Mutations at the interface between a nanobody and a bacterial acyl carrier protein

Target, a bacterial acyl carrier protein associated with serine palmitoyltransferase: MNEYQTILEALTEILQPYVPEGQAVNKDTDLVADLGLDSLKVMKILESAEDRFDISIPLNVLPDVRTVNDFVLQIKNLDGSG

Starting nanobody (VHH): QVQLQESGGGLVQPGGSLRLSCAASGSDFIFDIMGWYRQDPGKGRELVALILIDGATKYAGSVKGRFTISRDNAKNTVYLEMSSLKPEDTAVYYCNALLLEEYKGWEQFWGQGTQVTVSS

Co-folded model of the target and the binder:
């Protein structure tokens, strides 16, 4: 529970440069439909997450990552603390 | 139906070179990300190289300086030029393509793999 919230907060910070002014980000936010991310922005976000969490994110998980929650769960799994 | 077909694998001596190609068929798409992964027997797939739609590239540390990825969007094809090959590069090499669709999210496509064997 603390681990999930810690990852969620860090990921939300990483996402902030890409969030339209005044729009909230929460676990149910859709990365593409709500935030309008294109592939280049997604790659930069992944790089920031890899650096922040000291993990390697295989790109073959992308089809399973739709929302912020999905992304948090993937990070948690890859960090090995799940 | 999108299909990825790799070619160019084979047996080569250490220090040798190979050029892998991967052509996509059944699609008019320009893929957002194309890349190469490899897999040793009994291990998971490891990223070798990827190339983004804008031409930016990333390489695994173990191949940087020896391998070059490129893409030809008109032919929907990605290439991997491999040089200074080592026995450690022996693996099945898989082509990978990712497409981001606004209402579907990411779609992923894999090839069937091509064997690269570096052996004296």

The site is a largely helical surface where the target's nonpolar V32, L40, V42, M43, L59, L62 and P63 mix with polar D38, S39, N60 and R66. In the starting nanobody, CDR1 meets target S39, M43 and L59, CDR2 covers L40, M43 and L59, and CDR3 reaches across the rest. Residues are numbered sequentially along each chain, without an antibody numbering scheme. Each step mutates the working design, the best nanobody up to that point. All structures and effects on binding are computed, and none has been tested by experiment.

Step 1 makes D54S and A56P in CDR2, and the ranking is essentially unchanged. D54 rests against target L40, whereas S54 has no stable partner and P56 only grazes that leucine. Nanobody D32 loses its hydrogen bond and packing with target S39, but nanobody I33 and L52 gain contact with the same serine, which may compensate. Neither mutation is kept.

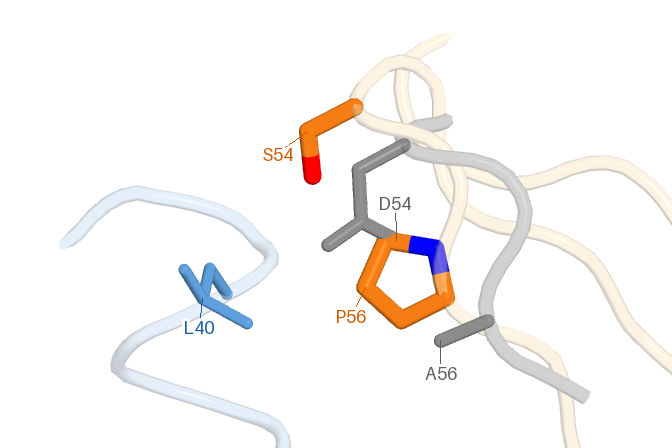
D54S and A56P beside target L40, with old side chains in gray, new ones in orange and target residues in blue. Throughout, dashed lines are the polar contacts of just the one model drawn; the discussion ignores those that don't recur across predictions.

Step 2 pairs D54T in CDR2 with L100R in CDR3, and predicted affinity falls. The original residues lie against the target, D54 at L40 and L100 at V32 and D38, but the variant cannot be placed reliably. A charged arginine may suit the valine less well than leucine does, although either mutation could be responsible. The starting design stays.

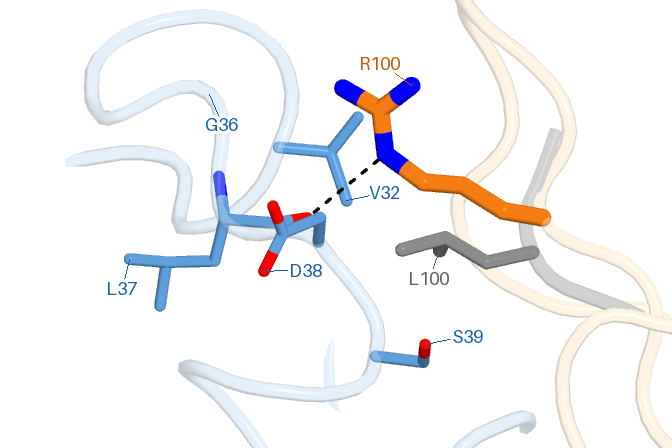
L100R with target V32, D38 and S39.

Step 3 tests A56P alone, with a neutral predicted effect. The proline brushes target L40, where alanine has no lasting contact, while nanobody D54 leaves L40 and nanobody D32 loses its hold on target S39. Those contacts therefore seem dispensable in the starting design, which remains the working design.

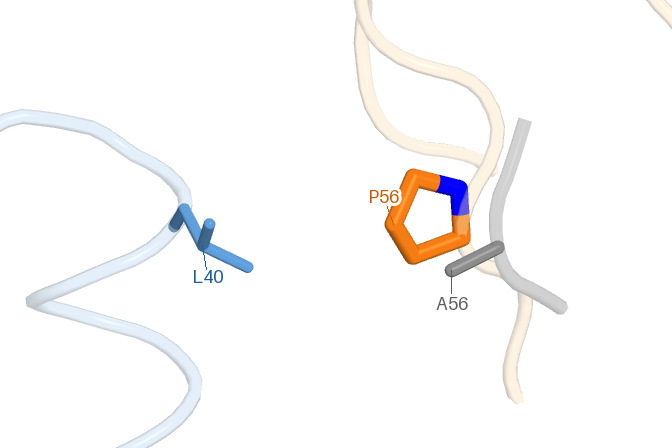
A56P beside target L40.

With W106M in CDR3, step 4 gives a nanobody that is less likely to bind, by the model. W106 spans target S39, V42, L62 and P63, and without it no dependable binding arrangement emerges. A narrow, flexible methionine probably cannot cover the surface occupied by the broad, rigid indole ring. Tryptophan is retained.

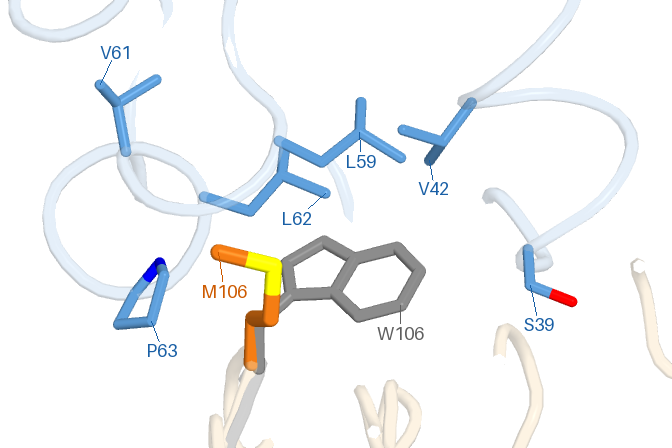
W106M laid onto the earlier design's pose, with target S39, V42, L62 and P63.

Step 5 introduces K104P and E107T in CDR3, and predicted affinity rises. P104 preserves the backbone hydrogen bond that lysine makes to target R66, and neither residue at 107 has a steady contact. The gains lie elsewhere: nanobody I53 meets target L40 and nanobody E102 meets target V32 and A33, although nanobody Q108 leaves target P63. Proline may restrain the loop in a useful shape, but its effect cannot be separated from that of E107T. Both enter the working design.

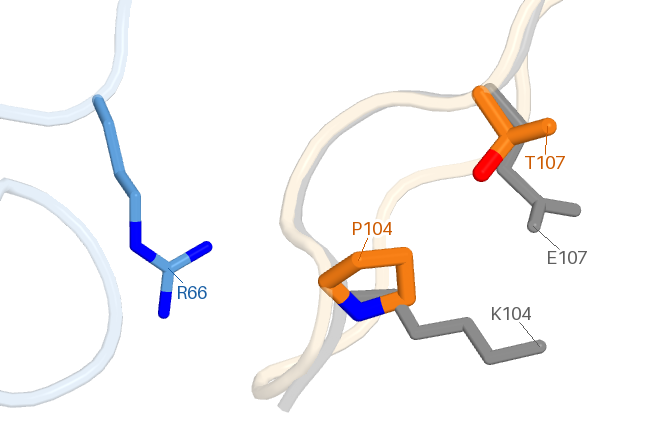
K104P and E107T with target R66.

In step 6, the CDR3 mutation G105R ranks far worse. Glycine sits at the very edge of contact with target R66, and the arginine variant finds no convincing position on the target. Glycine takes little room and permits backbone angles that other residues resist, and either property may matter here. Repulsion between the two arginines could add to the cost. G105 stays.

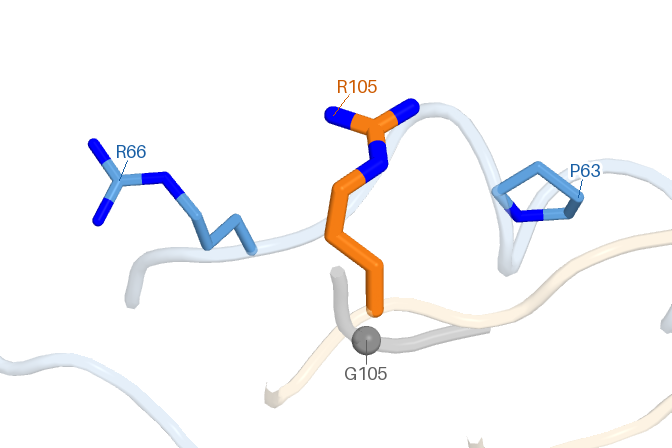
G105R near target P63 and R66.

Step 7 combines L50I in CDR2 with Y103G in CDR3, and the predicted effect is positive. I50 lies against target L59, as leucine does in the working design. The clearer structural change is at 103, where a tyrosine that only skims target R66 gives way to a glycine with a backbone hydrogen bond to it. Removing the ring may let the main chain approach, though this step isolates neither mutation. Both are carried forward.

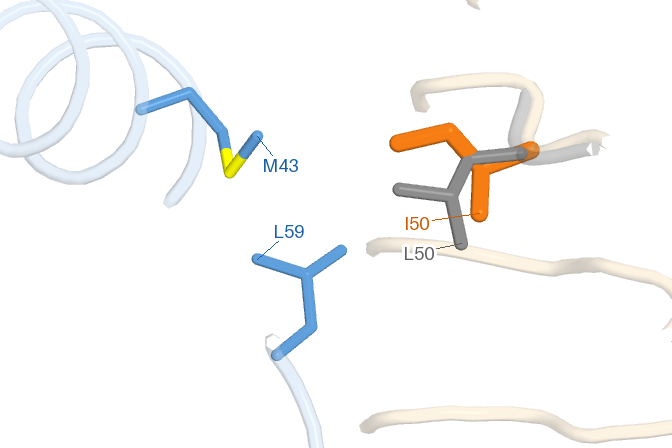
L50I with target M43 and L59.

Step 8 places D54Y in CDR2, and predicted affinity falls sharply. Tyrosine might seem a better partner for target L40, yet it fails to keep the contact that aspartate makes. Nanobody I53 also leaves L40, and target S39 loses its hydrogen bond to nanobody D32 and its contact with nanobody L100. New packing of nanobody I50 on target M43 and nanobody Q108 on target P63 evidently does not compensate. The mutation is dropped.

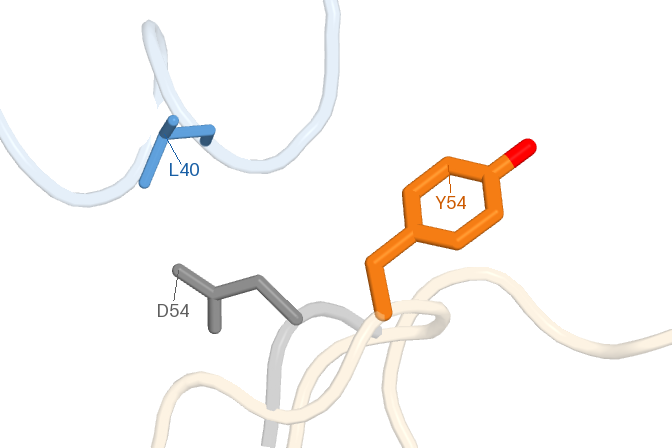
D54Y beside target L40.

G105L, in step 9, makes binding far less likely, by the model. The glancing contact of glycine with target R66 is again replaced by an uncertain complex. Since uncharged leucine fares badly too, charge alone cannot explain this position, and a need for glycine's small size or backbone freedom fits both results. The working design is unchanged.

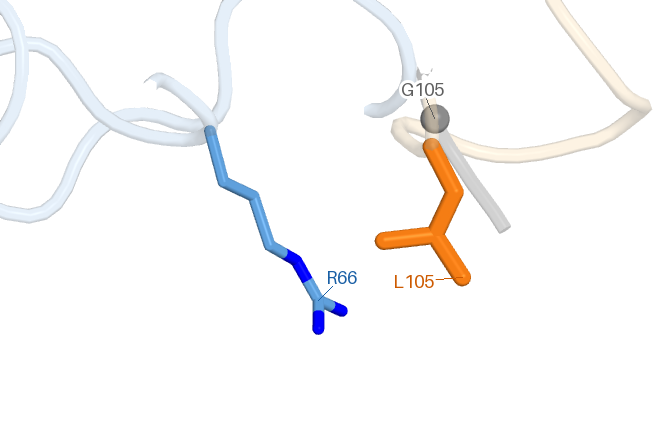
G105L near target R66.

Step 10 applies D54S alone, and the predicted effect is strongly negative. Like tyrosine, serine loses target L40, and the same neighboring interactions go with it: nanobody I53 with L40, nanobody L100 with target S39, and the hydrogen bond from nanobody D32 to S39. D54S is neutral alongside A56P in step 1, so its cost appears to depend on context. Aspartate may now support a CDR2 arrangement, including the I53 contact, that the starting design lacks. D54 is kept.

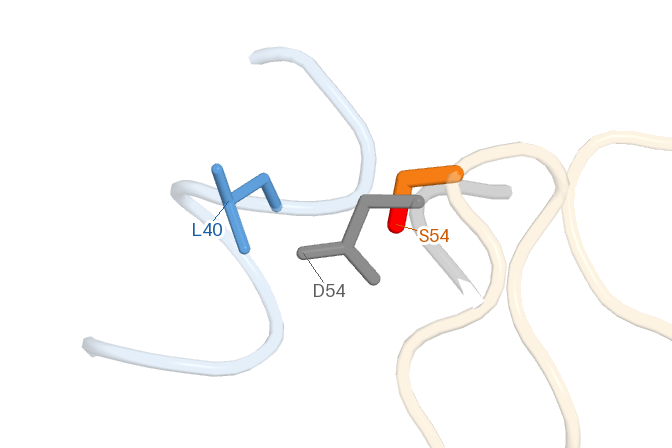
D54S beside target L40.

Step 11 restores two starting residues through I50L and P104K, and the variant ranks far worse. Either side chain at 50 meets target L59. P104 by now only brushes target R66, and lysine holds no contact in its place. Nanobody E102 loses both its packing on target V32 and a backbone hydrogen bond to R66, while nanobody L100 leaves target S39. These CDR3 losses suggest that proline organizes the loop, though I50L may contribute. Neither reversion is adopted.

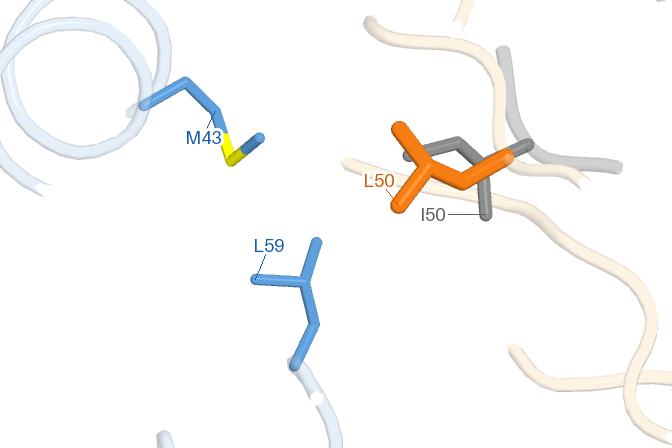
I50L with target M43 and L59.

In step 12, D54P and P104I together bring a large fall in predicted affinity. Position 54 parts from target L40, and position 104 loses its light touch on target R66. Nanobody I33 and I53 leave target M43 and L40, respectively, and nanobody D32 loses its hydrogen bond to target S39. The gains, including a hydrogen bond from framework Y37 to the backbone of target N60, seem too little to offset this. Either mutation could account for the result, and both are discarded.

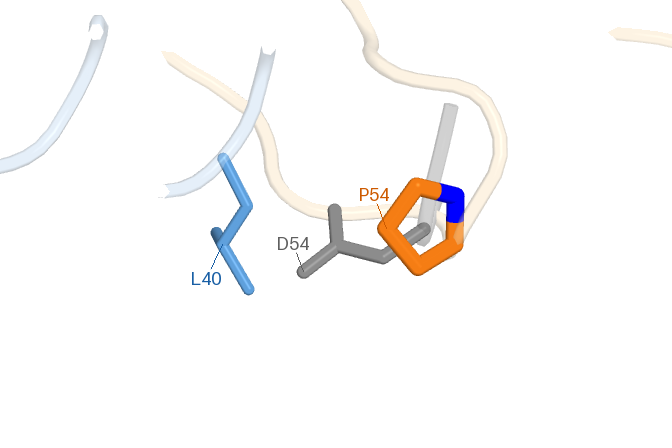
D54P beside target L40.

Step 13 makes L98F in CDR3, and the nanobody is more likely to bind, by the model. In the working design L98 touches target P63, whereas phenylalanine lies against target L59, N60 and L62. The larger, flat ring plausibly fills this mostly nonpolar patch more completely. As the only change, L98F can be credited with the gain, and it joins the working design.

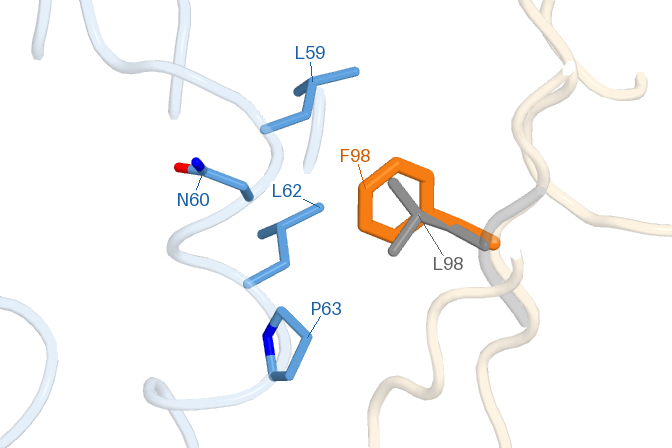
L98F among target L59, N60, L62 and P63.

Step 14 couples L52T in CDR2 with G103N in CDR3, with a strongly negative predicted effect. L52 covers target L40 and M43, but the shorter, more polar threonine scarcely reaches S39 and M43, and nanobody I53 and D54 also come away from L40. Asparagine at 103 lacks glycine's backbone hydrogen bond to target R66. Two parts of the interface suffer at once, so the cost cannot be assigned to one. L52 and G103 remain.

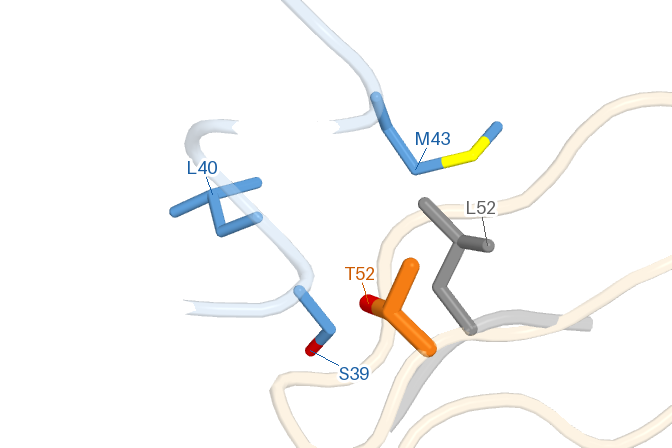
L52T with target S39, L40 and M43.

For step 15, I50L and A56P are combined in CDR2, and the design ranks worse. L50 adds target M43 to its contact with L59, and P56 gains a faint contact with target L40. However, nanobody I33 loses M43, and nanobody I53 and D54 lose L40. Position 54 leaves L40 in every variant carrying P56, which suggests that the proline shifts CDR2, perhaps at a cost only once I53 is engaged. A share for I50L cannot be excluded, and neither is kept.

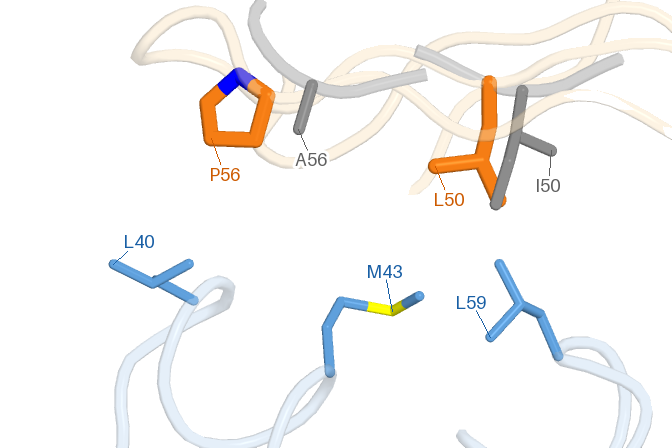
I50L and A56P with target L40, M43 and L59.

Step 16 introduces D32Y in CDR1 and I50D in CDR2, and predicted affinity falls steeply. Beforehand, D32 forms a hydrogen bond with target S39 and I50 rests on target L59; afterward, the model gives no trustworthy placement. A carboxylate against a leucine would be costly to bury, and a bulky tyrosine may not fit beside the serine, but the two effects are not separated. Both mutations are set aside.

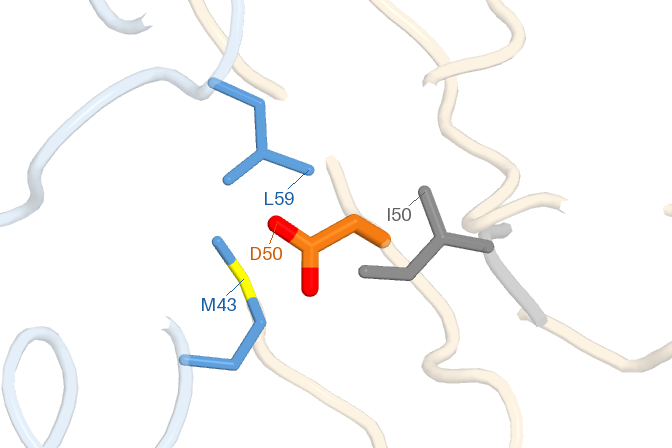
I50D with target M43 and L59.

The best design overall is the one from step 13, carrying L50I, L98F, Y103G, K104P and E107T. It ranks far better than the start, and its interface is predicted with confidence.

Final nanobody: QVQLQESGGGLVQPGGSLRLSCAASGSDFIFDIMGWYRQDPGKGRELVAIILIDGATKYAGSVKGRFTISRDNAKNTVYLEMSSLKPEDTAVYYCNAFLLEEGPGWTQFWGQGTQVTVSS

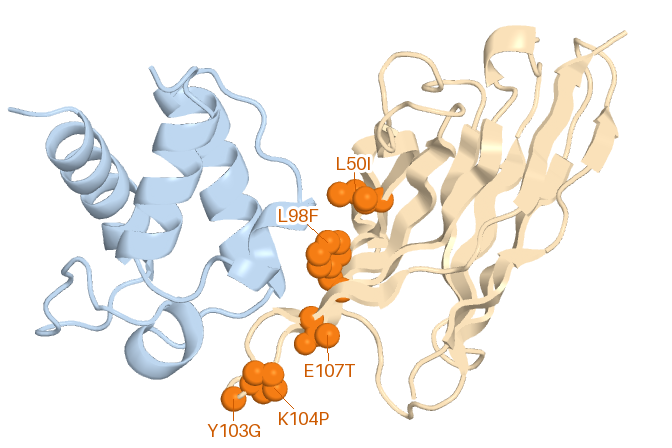
The whole final complex, with the target in pale blue, the nanobody in pale orange and side chains that differ from the start as orange spheres.

Against this target, the predictions favor broad nonpolar coverage with a few polar anchors. Aromatic rings suit two CDR3 positions: F98 over target L59, N60 and L62, and W106 over target S39, V42, L62 and P63. Aliphatic side chains at nanobody positions 33, 50, 52 and 53 cover target L40, M43 and L59, while nanobody L100 lies across target V32, D38 and S39. The apparent preference for isoleucine over leucine at 50 rests only on paired mutations.

The favored polar anchors are the hydrogen bond from nanobody D32 to target S39 and the backbone hydrogen bonds from nanobody E102 and G103 to target R66. Near that arginine, loop shape seems to matter more than side-chain reach, and the model prefers glycine, proline and glycine at nanobody positions 103 to 105. In the improved designs it also prefers aspartate at nanobody position 54, despite the nonpolar character of neighboring target L40.

Single mutations in the nanobody predict a penalty for bulk at 105, for methionine in place of the ring at 106, and for replacing D54 once I53 meets the target. With less certainty about each residue's share, the predictions also disfavor polar or charged replacements at nanobody positions 50, 52 and 100, the loss of D32, G103 or P104, and proline at 56 in the improved design.